Side-chain changes in a minibinder against MobC

The starting design is an 84-residue minibinder that lays two helices against a largely helical surface of MobC, a plasmid mobilization relaxosome protein from Bacteroidales.

Target sequence: MKENRTKVIRARLSEEEKEQVFRRAKAEGVTLSMYLRKSVLGERITSKADIQTVFELKKIGTNLNQLAKHVNSLPVDENIRLSLESIEMYIKELKQITDKLI

Starting binder sequence: NELEKIKKLLEKLIAILKEDQVEQEEYIKRAKERVEEDEEDEDVEEEELEAARQKYKALILYYDGSSSLIRALRKYLKRVEAEL

Predicted complex (target, then binder):
Amino acid sequence: MKENRTKVIRARLSEEEKEQVFRRAKAEGVTLSMYLRKSVLGERITSKADIQTVFELKKIGTNLNQLAKHVNSLPVDENIRLSLESIEMYIKELKQITDKLI
Amino acid sequence: NELEKIKKLLEKLIAILKEDQVEQEEYIKRAKERVEEDEEDEDVEEEELEAARQKYKALILYYDGSSSLIRALRKYLKRVEAEL
Repeated sequence: MKENRTKVIRARLSEEEKEQVFRRAKAEGVTLSMYLRKSVLGERITSKADIQTVFELKKIGTNLNQLAKHVNSLPVDENIRLSLESIEMYIKELKQITDKLI
Repeated sequence: NELEKIKKLLEKLIAILKEDQVEQEEYIKRAKERVEEDEEDEDVEEEELEAARQKYKALILYYDGSSSLIRALRKYLKRVEAEL
């Protein structure tokens, strides 16, 4: 069940501390309120890495669909082996990328 | 026989992709659970919820892409087998 957040806690900060907190919230891509709340409660803050992960996964998915279309158009030809080996190397490279993202 | 080598390579590629899909399915399950949790959490901002939804959709697109490639490779494998 969701509760409305109606309570306020206040603290005084130096000018430098205030600027640092604003920069940290901006770097995490979240509101100041969310940054403060999650930091104080020891909760995890979603990072920029999730945005990059979304971008890369969409790109990989699209590229795999395009590769599938390419394979569908290939002739049965004894010289196709180099193309299939290139596909294998690409698949292995994608695996390395996804392992780093997740 | 060169076609036999091609057949074995196709089988290898399909196996690699299928093996990766097992991990992808787990990632999709966790991403879907996160969206469902965030939808019920008042403390989650709309921007956070949308980010969780976009991650889930991106994982589905990745899985669909690998599925499309597996289907294409299986079709090609059957064509190669017909020539053996």

The binder's first helix runs along target residues E78 to I102, with L9, L10 and L17 meeting target L84 and I91, and E2, K12 and D20 forming salt bridges to target R81, E88 and K95. Its second helix follows the target from V54 to the loop around V76. All structures and effects described here are computed, coming from an assessment of the interface in predicted complexes and not from measurement. Each variant is compared with the parent sequence, the best design up to that point.

With the mutation E2I, computed binding goes down sharply. The binder's glutamate lies against target E78 and forms a salt bridge with R81. Isoleucine cannot pair with a charge, and in a shifted pose it turns up beside target I97 and L101. Binder I6 also leaves target E78 and R81, and binder D20 loses its salt bridge to K95. The glutamate probably helps hold the helix in register, and it is kept.

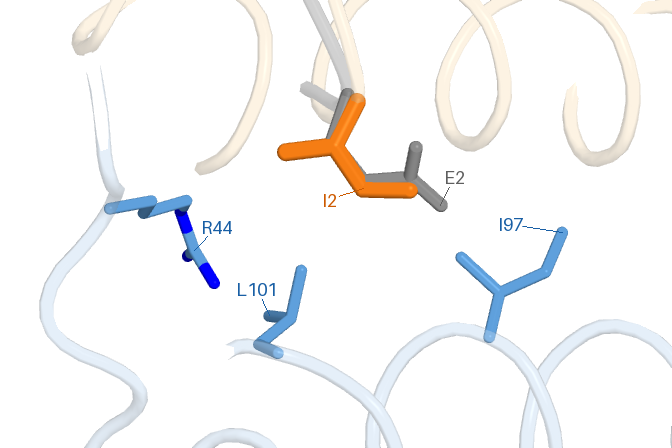
E2I with the old binder overlaid on the new pose, the old side chain in gray, the new one in orange and target R44, I97 and L101 in blue. In every panel, a dashed line is a polar contact in that particular model; a bond that most other predictions lack is treated as absent in the text.

L59Y leaves predicted binding essentially unchanged. Tyrosine meets the same target residues as leucine, L57 and I102, while binder Q54 loses contact with target V54. The larger ring finds no new partner, and the parent keeps leucine.

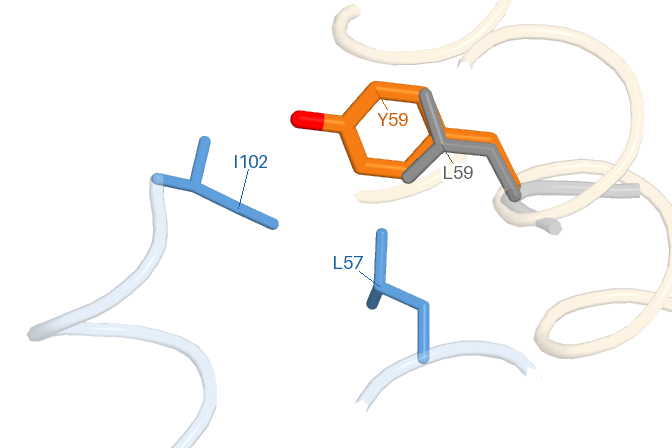
L59Y beside target L57 and I102.

For E42Q, computed binding stays about level. The glutamate sits in a binder loop with no steady target contact, and glutamine only grazes target K2. Elsewhere, binder I6 parts from target E78 and binder E83 from target V76, to little effect. The mutation is not retained.

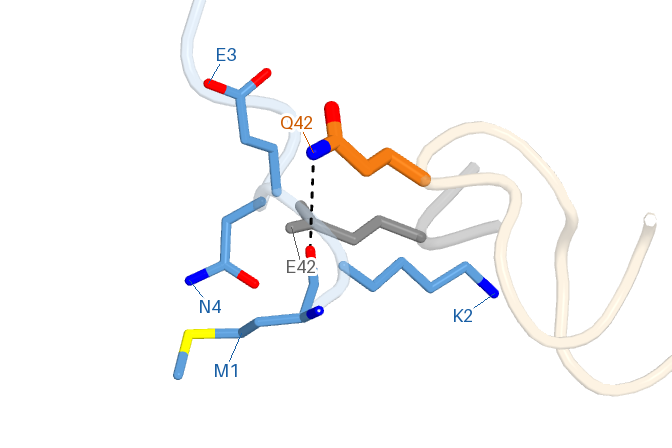
E42Q near target M1, K2, E3 and N4.

The L9V variant underperforms in silico. Leucine, on the binder's first helix, reaches both L84 and E85 of the target, whereas valine reaches only L84. Valine is shorter and also less suited to a helix, and either property could contribute to the drop. Leucine stays.

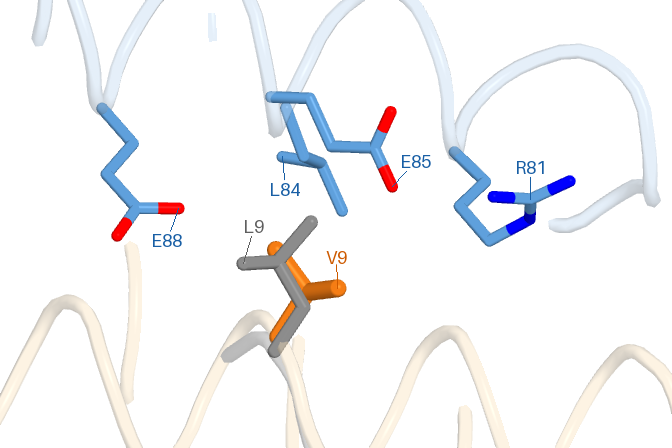
L9V among target R81, L84, E85 and E88.

Predicted binding is improved by K55Y. On the binder's second helix, the lysine touches only target V54, but tyrosine extends the contact to T53 and L57. A broad aromatic ring plausibly covers this mostly nonpolar patch better than a flexible, charged side chain does. This variant becomes the parent sequence.

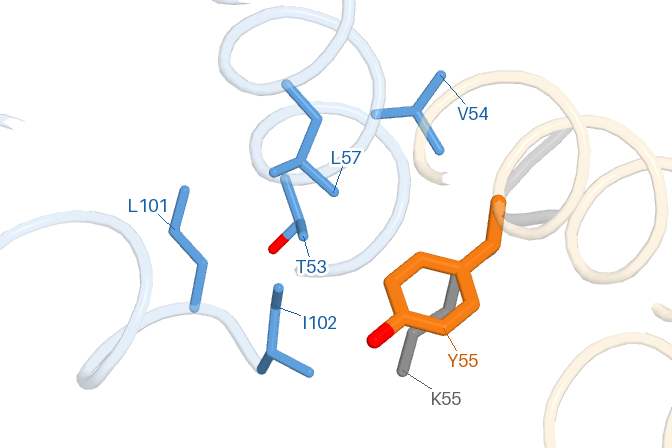
K55Y with target T53, V54, L57, L101 and I102, the old binder overlaid on the new pose.

L61F performs much like the new parent in silico. The binder's leucine rests against target K58, and phenylalanine adds G61 and T62. A glycine leaves room on a helix surface for a ring, yet the wider contact brings no clear gain, and the mutation is set aside.

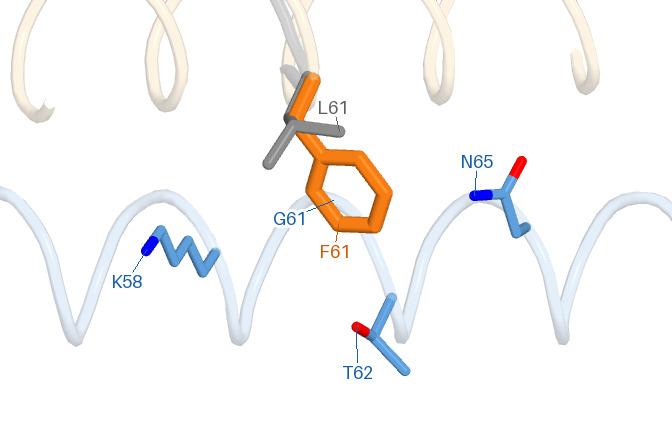
L61F facing target K58, G61, T62 and N65.

With I6S, computed binding goes up. Isoleucine, near the start of the binder's first helix, touches target E78, I80 and R81, while serine touches only I80. Binder E2 and K12 also give up close packing with target E78 and E88, respectively, although their salt bridges survive. Meanwhile, binder Y76 gains contact with target V71 and L84. A small polar residue may suit the charged surroundings better and let the neighboring helix settle against the target. The parent sequence now carries both K55Y and I6S.

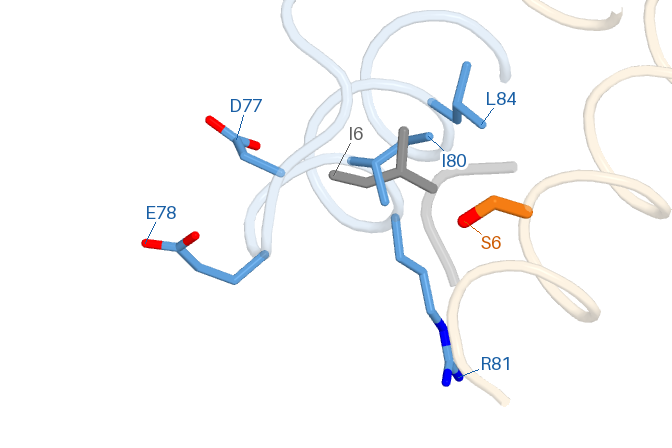
I6S beside target D77, E78, I80, R81 and L84.

The charge reversal R30E has no appreciable effect on predicted binding. Neither side chain makes steady contact with the target from this part of the binder's first helix, which fits the lack of response. Arginine remains.

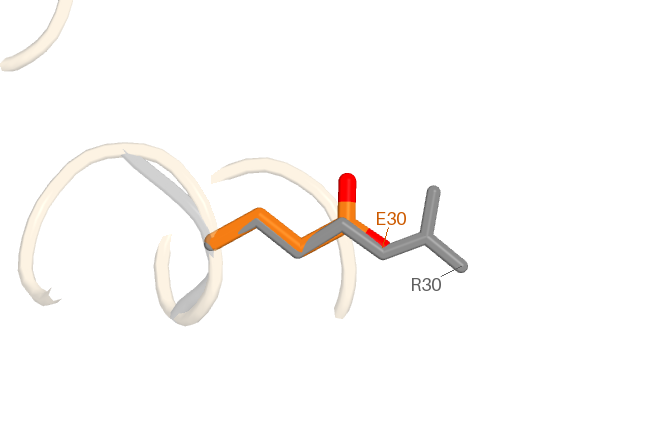
R30E with the old binder overlaid on the new pose and no target residue near enough to draw.

L61F is tested again, now alongside S6, and computed binding holds steady. As before, phenylalanine keeps leucine's contact with target K58 and adds G61 and T62. In both backgrounds the ring is accommodated without being rewarded, so leucine stays.

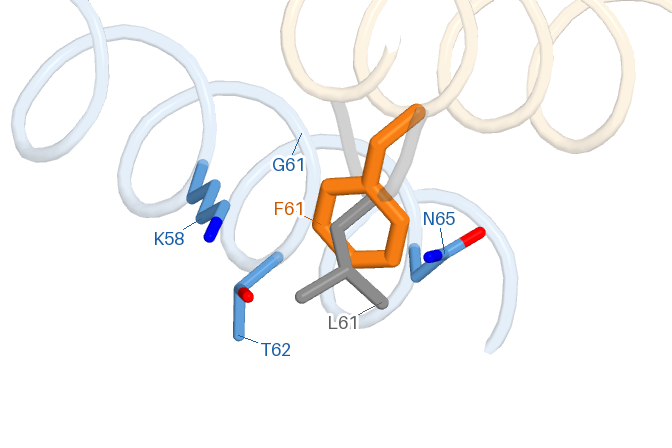
L61F in the S6 background, with target K58, G61, T62 and N65.

Predicted binding is about the same with D20W. The binder's aspartate forms a salt bridge with target K95, whereas tryptophan lies against L94, K95 and T98. New nonpolar contact may roughly compensate for the lost charge pair. The parent keeps aspartate.

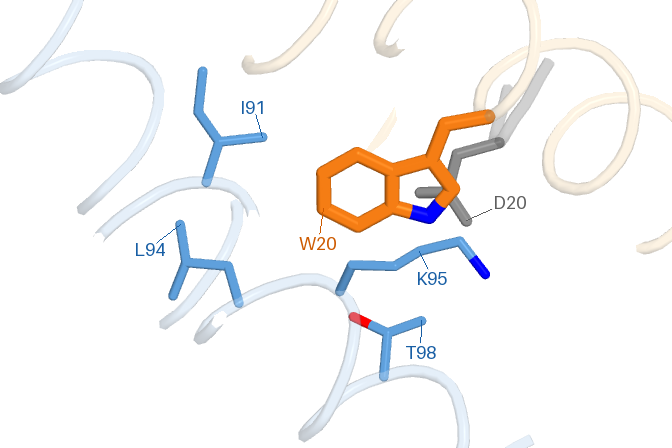
D20W near target I91, L94, K95 and T98.

L13E neither outperforms nor underperforms the parent in silico. The binder's leucine rests against target E88, and glutamate puts a like charge near that residue, which would ordinarily be unfavorable. However, it also reaches target I91, and binder D20 gains packing with target K95. These changes may offset one another. The mutation is not carried forward.

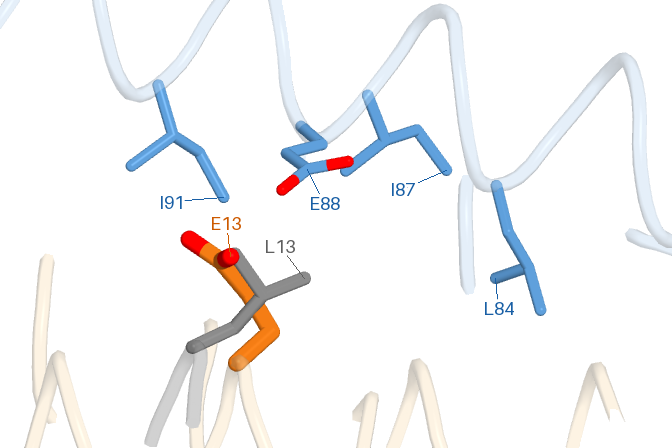
L13E among target L84, I87, E88 and I91.

Y76A leaves computed binding roughly where it was. The tyrosine, on the binder's second helix, touches target V71, L74, P75, V76, I80 and L84 and hydrogen-bonds to the backbone of P75. Alanine merely brushes V71. Binder S6 also loses target I80, and binder R79 loses target V76 while gaining a hydrogen bond to the backbone of V71. The contacts do not readily explain why so large a loss costs so little, a reminder that a well-connected residue need not be indispensable. Tyrosine is retained.

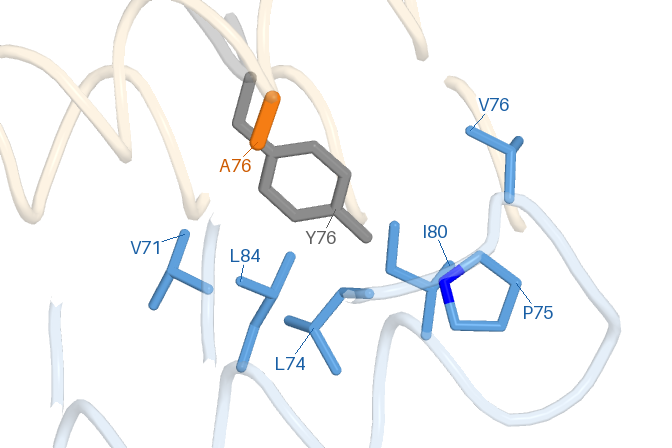
Y76A with target V71, L74, P75, V76, I80 and L84.

With L59F, predicted binding is unchanged. In the current parent, the binder's leucine makes only glancing contact with target L57 and I102, and phenylalanine sits more firmly against both. Binder K12 also no longer lies close to the like charge of target K92. As with tyrosine earlier, an aromatic ring here offers no clear advantage, and leucine stays.

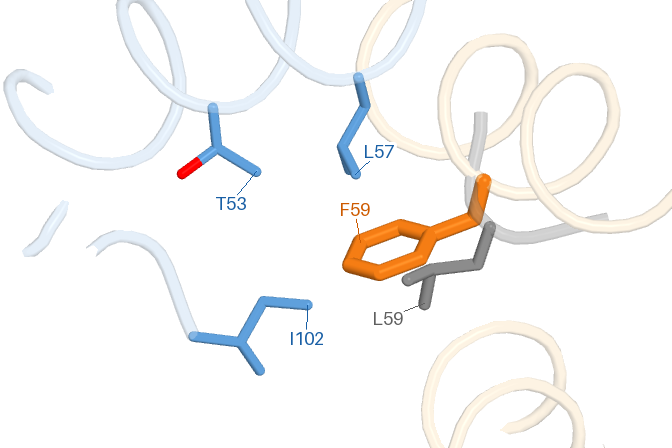
L59F beside target T53, L57 and I102.

The Y76W variant underperforms in silico by a wide margin. Tryptophan keeps contact with target V71, L74, I80 and L84 but loses P75, V76 and the backbone hydrogen bond. Binder S6 parts from target I80, binder L73 from target V71, and binder K12 from the vicinity of target K92. The missing hydrogen bond is unlikely to be the whole cause, since alanine lacks it too and is tolerated. More plausibly, the bulkier ring fits poorly and disturbs the surrounding packing. The parent keeps tyrosine.

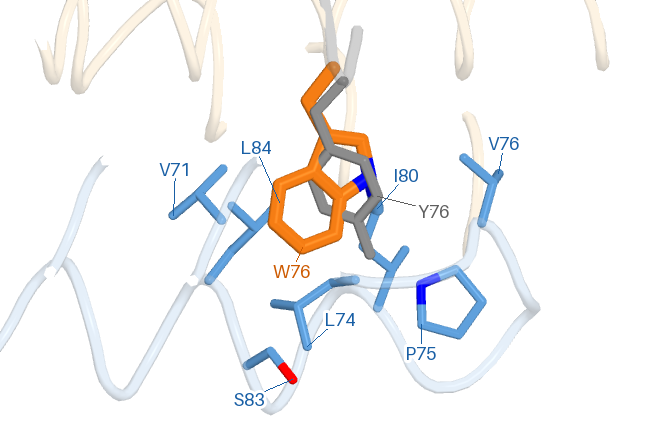
Y76W among target V71, L74, P75, V76, I80, S83 and L84.

E45S makes little difference to computed binding. The position lies in a binder loop, and neither glutamate nor serine has a steady partner on the target. The parent is left as it is.

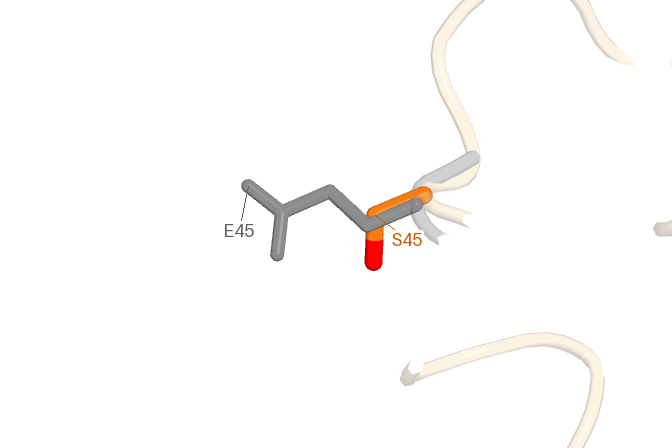
E45S with the old binder overlaid on the new pose and no target residue within drawing range.

Predicted binding remains similar with R79I. Late in the binder's second helix, arginine hydrogen-bonds to the backbone of target L74 and leans on V76. Isoleucine cannot make that bond and only skims V76, and binder Y76 loses contact with the same valine. These interactions at the rim of the interface appear to contribute little. Arginine is kept.

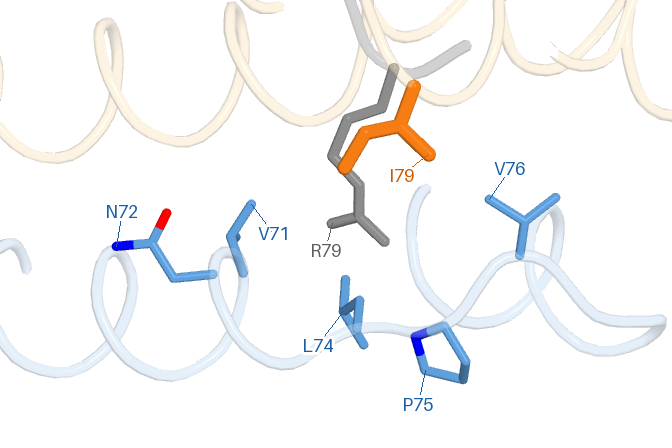
R79I near target V71, N72, L74, P75 and V76.

R34Y matches the parent in silico, more or less. The arginine, on the binder's first helix, lies near the like charge of target R44, and tyrosine removes that pairing without making a steady contact of its own. Any repulsion there is probably weak, and the mutation is not adopted.

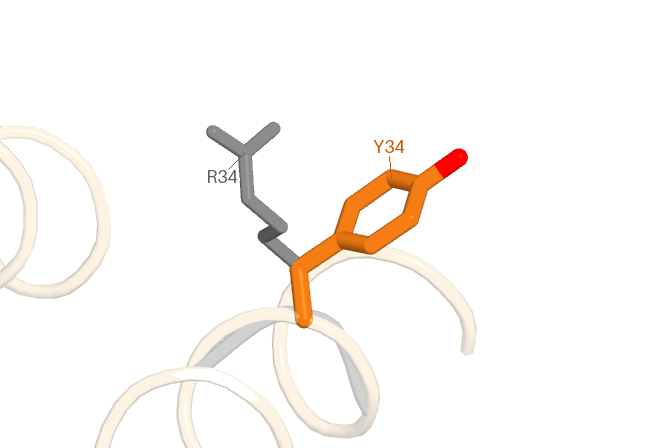
R34Y with the old binder overlaid on the new pose and no target residue close enough to show.

After A72G, computed binding is effectively unchanged. The binder's alanine sits against target A68 and V71, while glycine has only faint contact with V71 and N72. Some distance away, binder D20 gains packing with target K95. The methyl group seems dispensable, but removing it brings no benefit, so alanine stays.

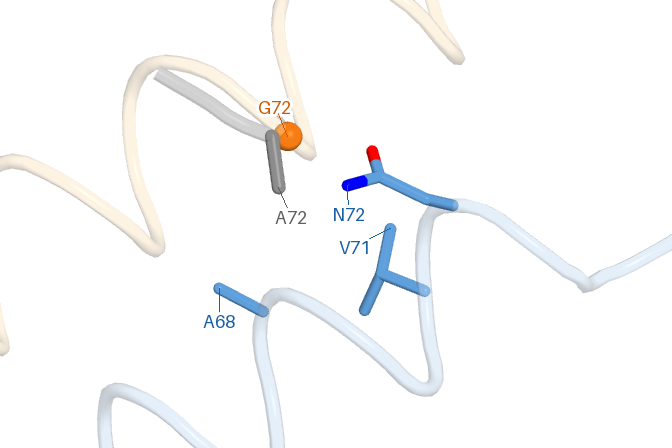
A72G facing target A68, V71 and N72.

The best design overall carries K55Y and I6S. It outperforms the starting design in silico by a large margin, and its interface is predicted with confidence.

Final binder sequence: NELEKSKKLLEKLIAILKEDQVEQEEYIKRAKERVEEDEEDEDVEEEELEAARQYYKALILYYDGSSSLIRALRKYLKRVEAEL

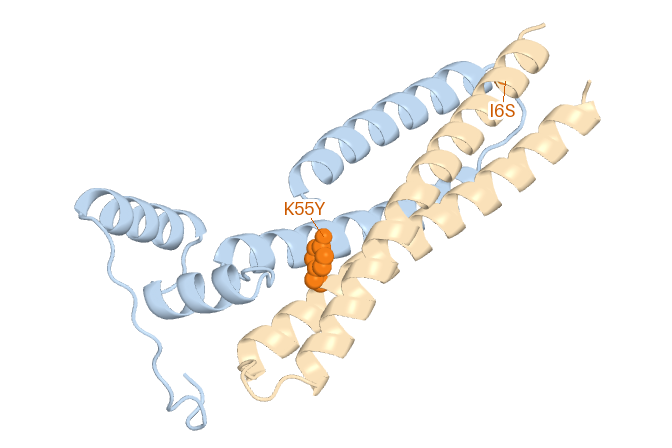
The final complex, with the target in pale blue, the binder in pale orange and the side chains that differ from the start as orange spheres.

Against MobC, the predictions favor a pair of helices with a nonpolar contact face bordered by charge pairs. The clearest preferences are for tyrosine over lysine at binder position 55, covering target T53, V54 and L57; for serine over isoleucine at position 6, beside target I80; for leucine over valine at position 9, spanning target L84 and E85; and for glutamate over isoleucine at position 2, paired with target R81. Binder L10, L17, A58, Y62, L69 and L73 supply much of the remaining nonpolar contact, though their individual importance is untested.

The changes to avoid, according to the predictions, are a hydrophobic replacement for binder E2, a shortened side chain at position 9 and tryptophan at position 76, where tyrosine or alanine is accepted. Larger rings at positions 20, 59 and 61 are tolerated without gain, as are the substitutions tried at 13, 72 and 79 and at the outlying positions 30, 34, 42 and 45. Adding contact is therefore not enough in itself: the models favor an aromatic ring on the patch around target V54, and a small residue and a complementary charge near target I80 and R81.